# Nanobody design review: the Sulfuricurvum STAS protein

The target was the sulfate transporter/antisigma-factor antagonist STAS from Sulfuricurvum.

Target sequence: MYKLEFEKLTIYEVESLHKSLLEWCEKSDKELILDLGSINTIDIAAIQLLIAAQKTCEKKSTEFILKNLSAEVQNSMRIAGCDTLFKGSLHD

Starting nanobody, numbered sequentially like the target: QVQLVESGGGLVQAGGSLRLSCGASGTTSSIHSMGWYRQASGKQRELVASIYRSGYPLYADSVKGRFTISRDNAKNTVYLQMNSLKPEDTAVYYCKALDIGDDDVPRYWGQGTQVTVSS

This is the structural model for those sequences.
């Protein structure tokens, strides 16, 4: 399990997170679990990165799970119309 | 804690079918996914299929179109319908549950059930 240490997860953090997700997905055998408990703000670029990480993990038979989403992050995903694109990945 | 009990393994001819069942008991409210891994002699344990709490399934490429995973939420039971079985499917099949707690993410395993596919 990896805790995302960002307070804001936006386009400014996407390049750094993308590099970490590639490494974490490669190291992960059964599941990749991300703890979003520190994150208060998310934008569409970051949401799209998380969706891409989900697809990458599924291709290598790795479960992808997001936990501890704040109400604000969940609302941002819902307003963007993206919450259903995570299918079963959101642990609530 | 969670306990997993598998059933439904056995011996079958190539082209045949089997249905595996796995029942979960104990503290099951935070289980996120349940599924099946298999281990053939001399190989590492590999994912066969998993199903999220939402009902969304995940399959290994080698079983897509032949195996179907499903879940009965009322019974906390997951099923693996295995059709068009091949000798390469011969393995011990283990049920797995992923429990996502507040501070930890324990994995639970069943004892395993043998599936043998004869040519």
């Amino acid at each position: 399990m990896y805790k995302l240490e960002f307070e804001k997860l936006t386009i400014y953090e996407v390049e750094s997170l993308h590099k970490s997700l590639l490494e974490w997905c490669e190291k992960s055998d059964k599941e990749l679990i991300l703890d979003l408990g520190s994150i208060n703000t998310i934008d569409i670029a970051a949401i799209q990165l998380l969706i891409a990480a989900q697809k990458t993990c599924e291709k290598k038979s790795t479960e992808f799970i997001l936990k501890n989403l704040s109400a604000e992050v969940q609302n941002s995903m819902r307003i963007a119309g993206c919450d259903t694109l995570f299918k079963g990945s959101l642990h609530d | 804690q969670v306990q997993l009990v598998e059933s439904g393994g056995g011996l079958v001819q190539a082209g045949g079918s089997l249905r595996l069942s796995c029942g979960a008991s104990g503290t099951t409210s935070s289980i996120h996914s349940m599924g099946w891994y298999r281990q053939a002699s001399g190989k590492q344990r590999e994912l066969v299929a998993s199903i999220y709490r939402s009902g969304y399934p995940l399959y290994a490429d080698s079983v897509k179109g032949r195996f179907t995973i499903s879940r009965d939420n009322a019974k906390n039971t997951v099923y693996l319908q295995m059709n068009s079985l091949k000798p390469e499917d011969t393995a011990v099949y283990y049920c797995k549950a992923l429990d996502i707690g507040d501070d930890d993410v324990p994995r639970y395993w069943g004892q395993g059930t043998q599936v043998t596919v004869s040519s």

All structures and binding effects were predicted by computation, and none was measured in an experiment.

## The three binding loops

The first variant, with alanine in place of Ser33 in CDR1 and leucine in place of Gly101 in CDR3, was predicted to be severely damaging. Binder Ser33 had hydrogen-bonded to target Glu63, and the Gly101 backbone to target Lys67. No reliable complex emerged, and neither substitution could be blamed individually. The starting design remained the baseline, to be replaced only when a variant improved on it.

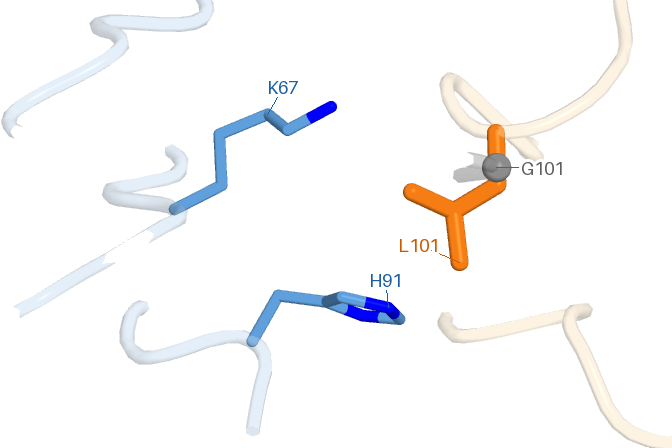
Leucine in place of Gly101, overlaid on the baseline pose near target Lys67 and His91, with the old residue gray, the new one orange and the target blue. Each close-up shows one of several predicted models, with close polar atoms joined by dashes; the description keeps to bonds found in a majority of the models.

Leucine in place of Tyr52 in CDR2 was predicted to be damaging. The tyrosine had rested against target Glu63 and Gly88 and hydrogen-bonded to the target's Phe64 backbone. Leucine, shorter and lacking a hydroxyl, only grazed Gly88. Binder Tyr56 also lost its hold on target Lys87, and binder His32 its hydrogen bond to target His91, suggesting that the ring helped seat its neighbors.

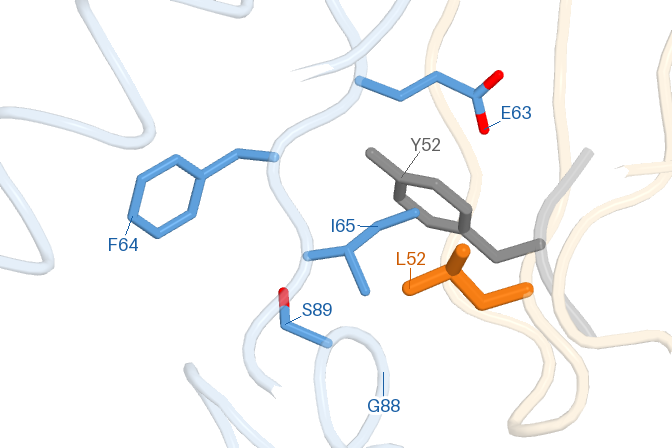
Leucine in place of Tyr52, with target Glu63, Phe64 and Gly88.

In CDR3, leucine in place of Val105 was predicted to be tolerated, with no gain, and was not kept. Both hydrophobic side chains lay against target Ile33. Binder Asp103 picked up contact with target Met1, while the binder's Gly101 backbone lost its bond to target Lys67.

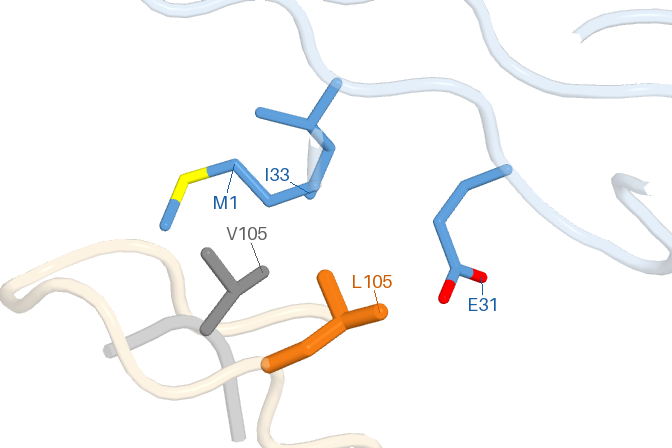
Leucine in place of Val105, beside target Met1, Glu31 and Ile33.

Combining glycine in place of Ser33 with valine in place of Tyr56 in CDR2 was predicted to be highly damaging. Glycine removed the hydroxyl that had bonded to target Glu63, and valine removed the phenol that had lain against and bonded to target Lys87. The nanobody could not be placed with confidence, and either loss might have been responsible.

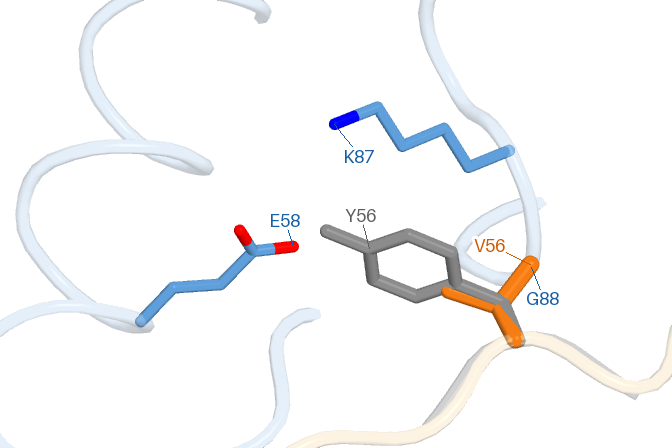
Valine in place of Tyr56, overlaid on the baseline pose near target Glu58, Lys87 and Gly88.

Asparagine in place of Leu98 in CDR3 was predicted to be severely damaging. The leucine had sat against target Glu31, and the variant had no dependable binding mode. A polar amide was probably a poor replacement for that nonpolar packing surface.

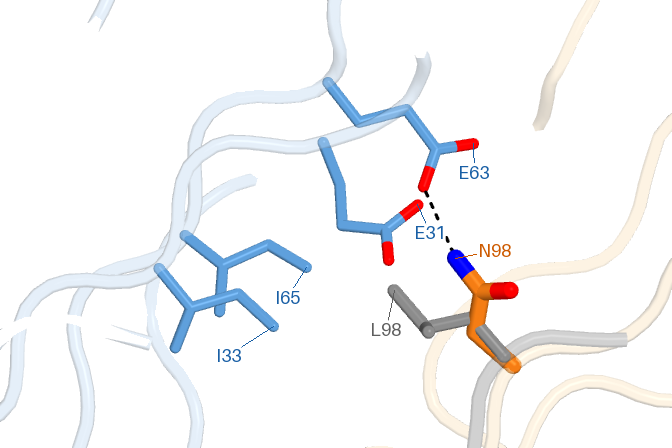
Asparagine in place of Leu98, among target Glu31, Ile33, Glu63 and Ile65.

## Around target Glu58, Glu63 and Glu31

A CDR2 variant with asparagine in place of Arg53 and lysine in place of Leu58 was predicted to be strongly damaging. Binder position 53 only skimmed the target before and after. Leu58 had fitted against target Glu58, Ser61 and Glu63, whereas lysine formed a salt bridge with Glu58. Meanwhile, binder Ser33 and Tyr52 lost their contacts with target Glu63, and Tyr52 its bond to target Phe64. The new charge pair apparently could not repay those losses.

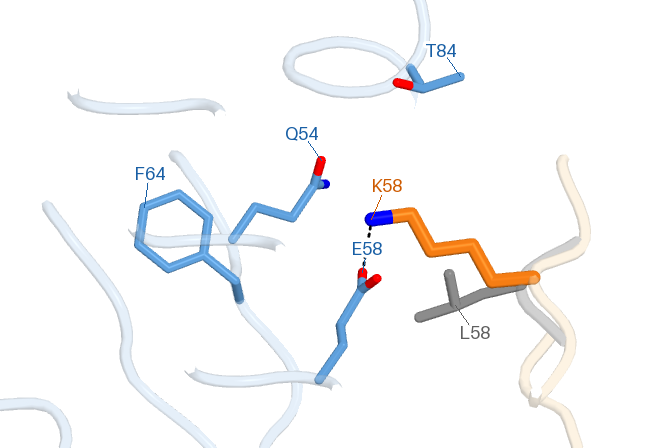
Lysine in place of Leu58 near target Gln54, Glu58 and Phe64, with the baseline overlaid on the new pose.

The prediction for tyrosine in place of Leu98 was severely damaging. Leucine's contact with target Glu31 gave way to an uncertain pose. Taken with the asparagine result, this suggested that the site preferred an aliphatic side chain of about leucine's size.

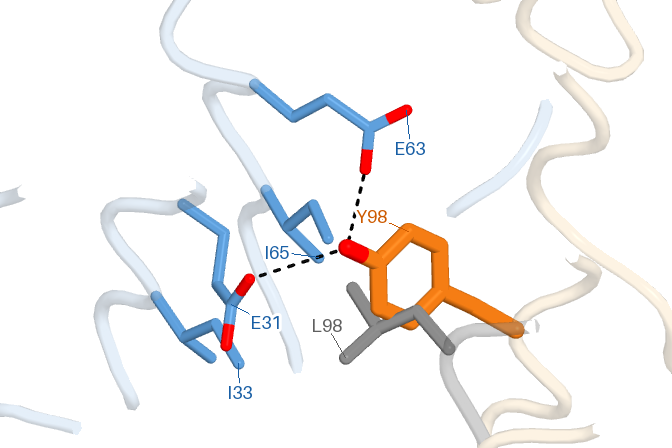
Tyrosine in place of Leu98, among target Glu31, Ile33, Glu63 and Ile65.

Glutamine in place of Leu58 was predicted to be highly damaging. It merely brushed target Glu58, Ser61, Thr62 and Glu63, over the patch where leucine had packed. Hydrogen bonds from binder Ser50 to target Glu63 and from binder Tyr52 to target Phe64 disappeared, as did binder Arg107's contact with target Lys30. Leucine's fit may therefore have steadied the wider interface.

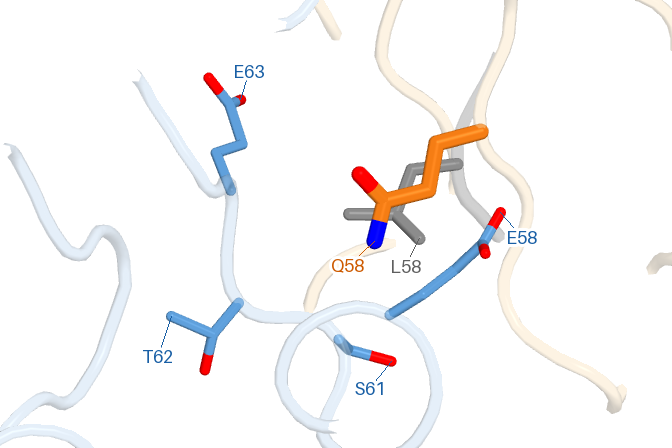
Glutamine in place of Leu58, with target Glu58, Ser61, Thr62 and Glu63.

One position along CDR2, arginine in place of Tyr59 was predicted to be tolerated, leaving the baseline unchanged. Tyrosine had scarcely reached target Ser61, and arginine made no consistent contact, so there seemed to be little at stake.

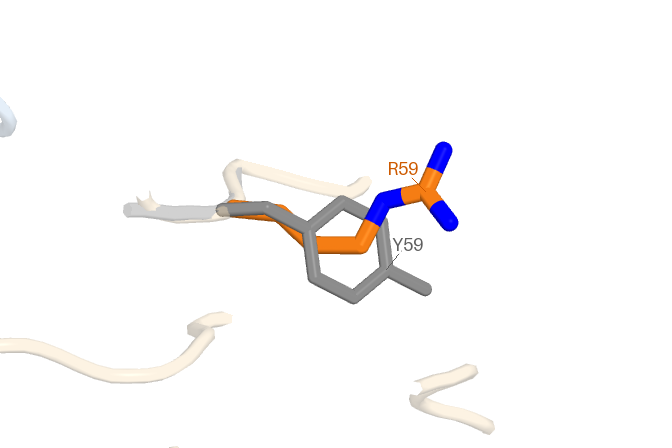
Arginine in place of Tyr59, with no target residue close enough to draw.

Aspartate in place of Ser50 in CDR2, together with valine in place of Gly101, was predicted to be severely damaging. Ser50 had hydrogen-bonded to target Glu63, and the Gly101 backbone to target Lys67. No convincing complex was obtained. Repulsion between aspartate and Glu63 was a plausible cause, although the branched valine might also have strained CDR3.

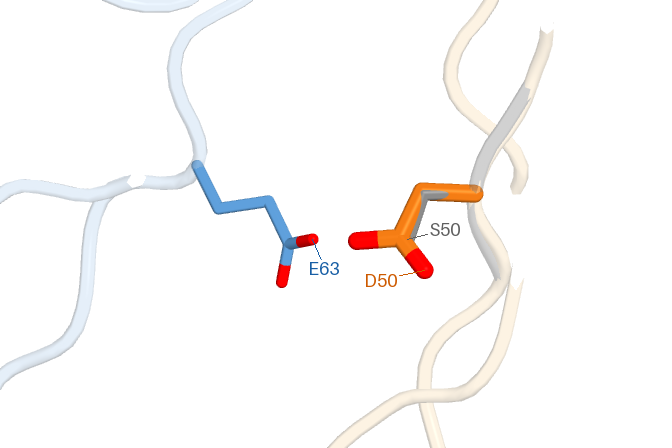
Aspartate in place of Ser50, overlaid on the baseline pose beside target Glu63.

Histidine in place of Leu58 was predicted to be strongly damaging. With no trustworthy pose, its contacts could not be assigned. The flat, polar ring probably failed to reproduce leucine's fit against target Glu58, Ser61 and Glu63, consistent with the other polar replacements there.

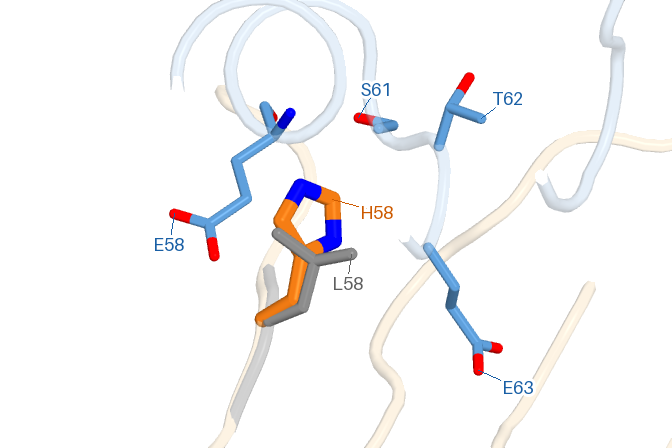
Histidine in place of Leu58, overlaid on the baseline pose near target Glu58, Ser61 and Glu63.

Phenylalanine in place of Ser33 came out as severely damaging in the prediction. It exchanged a small hydrogen-bond donor to target Glu63 for a bulky nonpolar ring, and the binding mode became unreliable. Crowding may have contributed, but loss of the hydroxyl was the feature shared with the alanine and glycine variants.

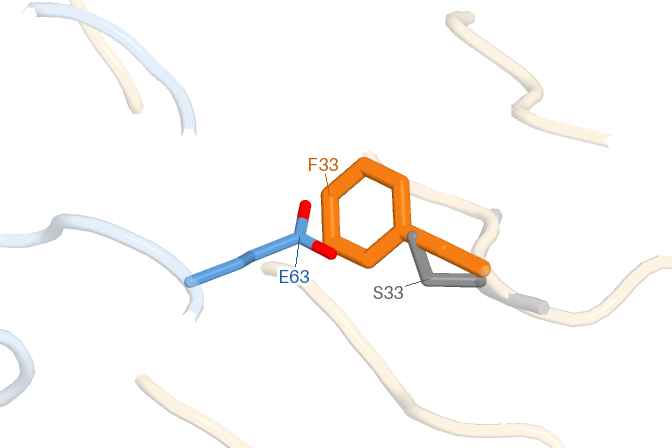
Phenylalanine in place of Ser33, overlaid on the baseline pose beside target Glu63.

Pairing arginine in place of Tyr52 with asparagine in place of Leu58 was predicted to be highly damaging. Both original side chains had leaned on target Glu63, and the variant yielded no credible pose. Arginine could in principle pair with a glutamate, but that evidently did not offset the loss of two packing residues.

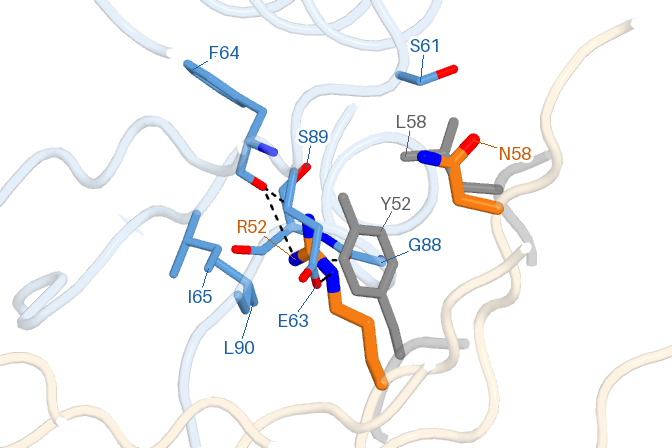
Arginine in place of Tyr52 and asparagine in place of Leu58, near target Ser61, Glu63, Phe64 and Gly88.

Methionine in place of Tyr52, with tyrosine in place of Arg107 in CDR3, was predicted to be damaging. Methionine kept contact with target Gly88 but not Glu63 or Phe64. Binder Tyr107 still lay against target Lys30 and Glu31, although a neutral hydrogen bond replaced the salt bridge to Glu31. Bonds from binder Tyr56 to target Lys87 and from the binder's Asp102 backbone to target Lys67 were also lost. Either substitution could have contributed.

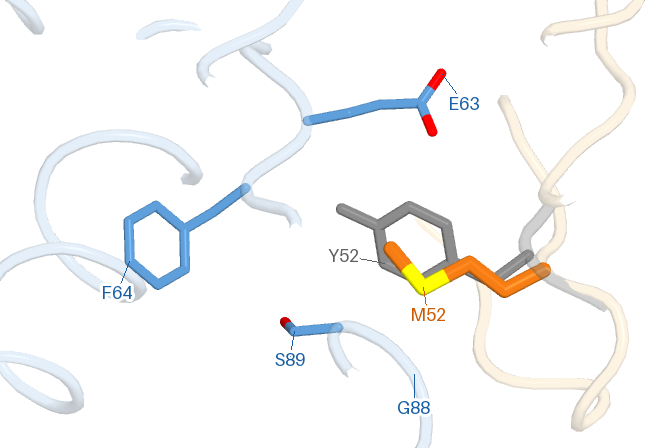
Methionine in place of Tyr52, with target Glu63, Phe64, Gly88 and Ser89.

## CDR3 side chains away from the target

Glutamate in place of Gly101 was predicted to be tolerated, making no real difference, and was not adopted. The hydrogen bond to target Lys67 persisted, presumably because it came from the backbone. Glycine itself was thus dispensable, although this did not show whether the earlier leucine and valine were harmless.

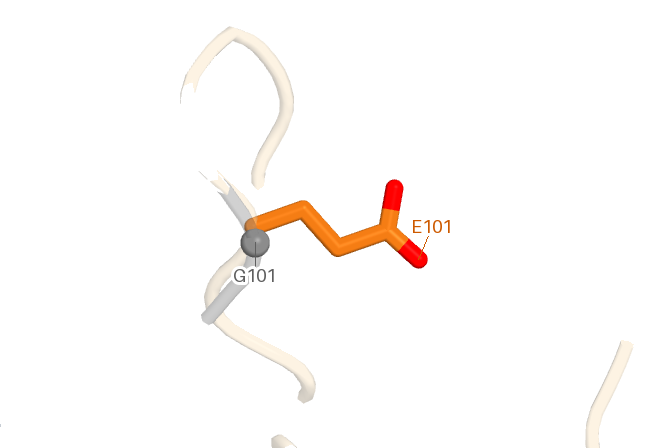
Glutamate in place of Gly101, with no target residue within drawing range.

Tyrosine in place of Pro106 was predicted to be advantageous, and this variant became the baseline. Neither residue touched the target consistently, so direct contacts did not explain the gain. Binder Ile100 did acquire hydrophobic contact with target Ile33, perhaps because replacing the constrained proline let CDR3 settle differently.

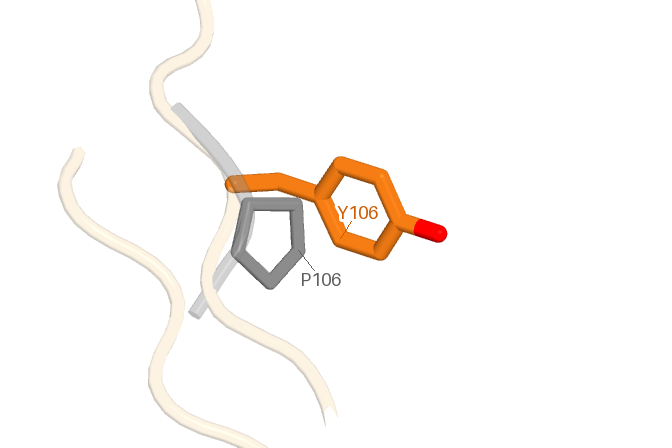
Tyrosine in place of Pro106, with no target residue near enough to show.

## The CDR2 face and its rim

On the Tyr106 baseline, phenylalanine in place of Tyr59 was predicted to be tolerated, with no advantage, and was not retained. Both rings made only glancing contact with target Ser61, suggesting that the hydroxyl contributed little.

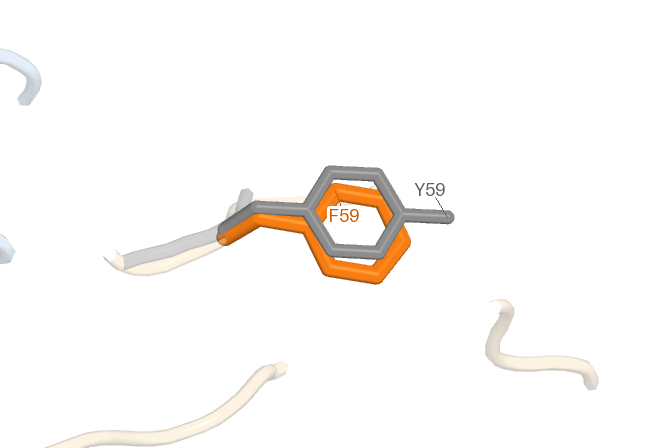
Phenylalanine in place of Tyr59, with no target residue close enough to draw.

Leucine in place of Ser50, combined with aspartate in place of Tyr56, was predicted to be advantageous, and both were kept. Leucine traded serine's hydrogen bond to target Glu63 for packing against it. Aspartate maintained contact with target Lys87, whose positive charge may have suited it, and hydrogen-bonded to the target's Gly88 backbone. Binder Tyr52 lost its bond to target Phe64, and binder Arg107 its packing against target Glu31, though that salt bridge survived. Neither substitution was tested alone, so the credit belonged to the pair.

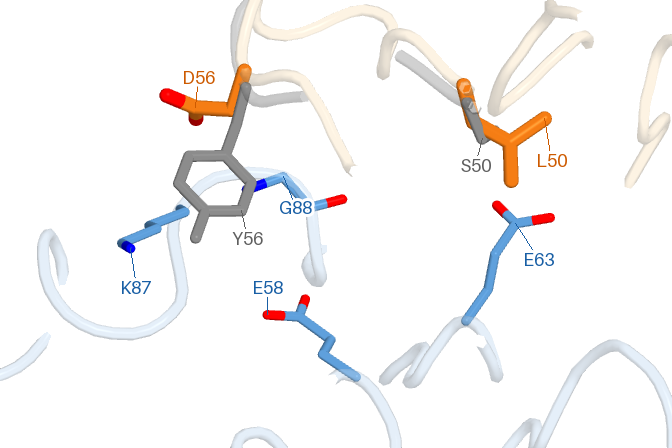
Aspartate in place of Tyr56 and leucine in place of Ser50, with target Glu58, Glu63, Lys87 and Gly88.

## The interface as a whole

The best design carried leucine in place of Ser50, aspartate in place of Tyr56 and tyrosine in place of Pro106. It was predicted to improve on the starting nanobody, with a confidently modeled interface.

Final sequence: QVQLVESGGGLVQAGGSLRLSCGASGTTSSIHSMGWYRQASGKQRELVALIYRSGDPLYADSVKGRFTISRDNAKNTVYLQMNSLKPEDTAVYYCKALDIGDDDVYRYWGQGTQVTVSS

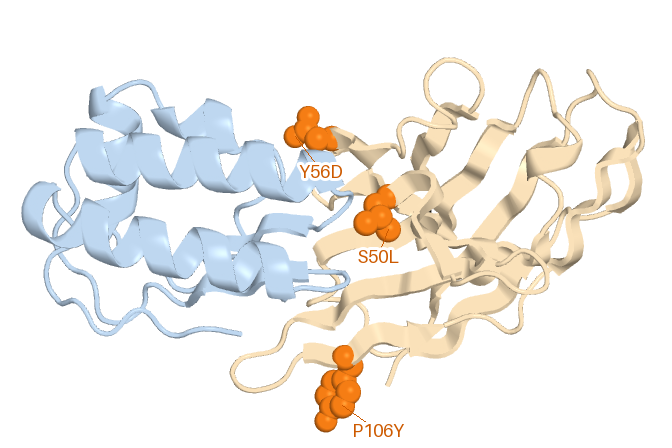
The whole final complex, with the target pale blue, the binder pale orange and the substituted side chains as orange spheres.

The predictions favored surrounding target Glu63 with both polar partners and packing surfaces: the binder's small Ser33 hydroxyl, positive Lys96, aromatic Tyr52 and Leu50, the last accompanied by Asp56 at target Lys87 and Gly88. They also favored leucine at binder positions 58 and 98, even though these faced glutamates, whose methylene groups offer nonpolar surface.

Elsewhere, binder Lys96 and Arg107 formed salt bridges with target Glu31, and binder Asp61 with target Lys59. Binder His32 and Ile100 covered target Ile65 and His91, hydrophobic Ile100 and Val105 met target Ile33, and the CDR3 backbone bonded to target Lys67. The framework aromatics Tyr37 and Trp109 lay against target Lys30. Many of these binder positions were never varied, so their preferences remained untested.

The predictions disfavored polar residues at binder positions 58 and 98, removal of the Ser33 hydroxyl or Tyr52 ring and, less certainly, an acid beside target Glu63. They left room for change at binder positions 59, 101 and 105, and favored tyrosine over proline at 106, just outside the contact surface.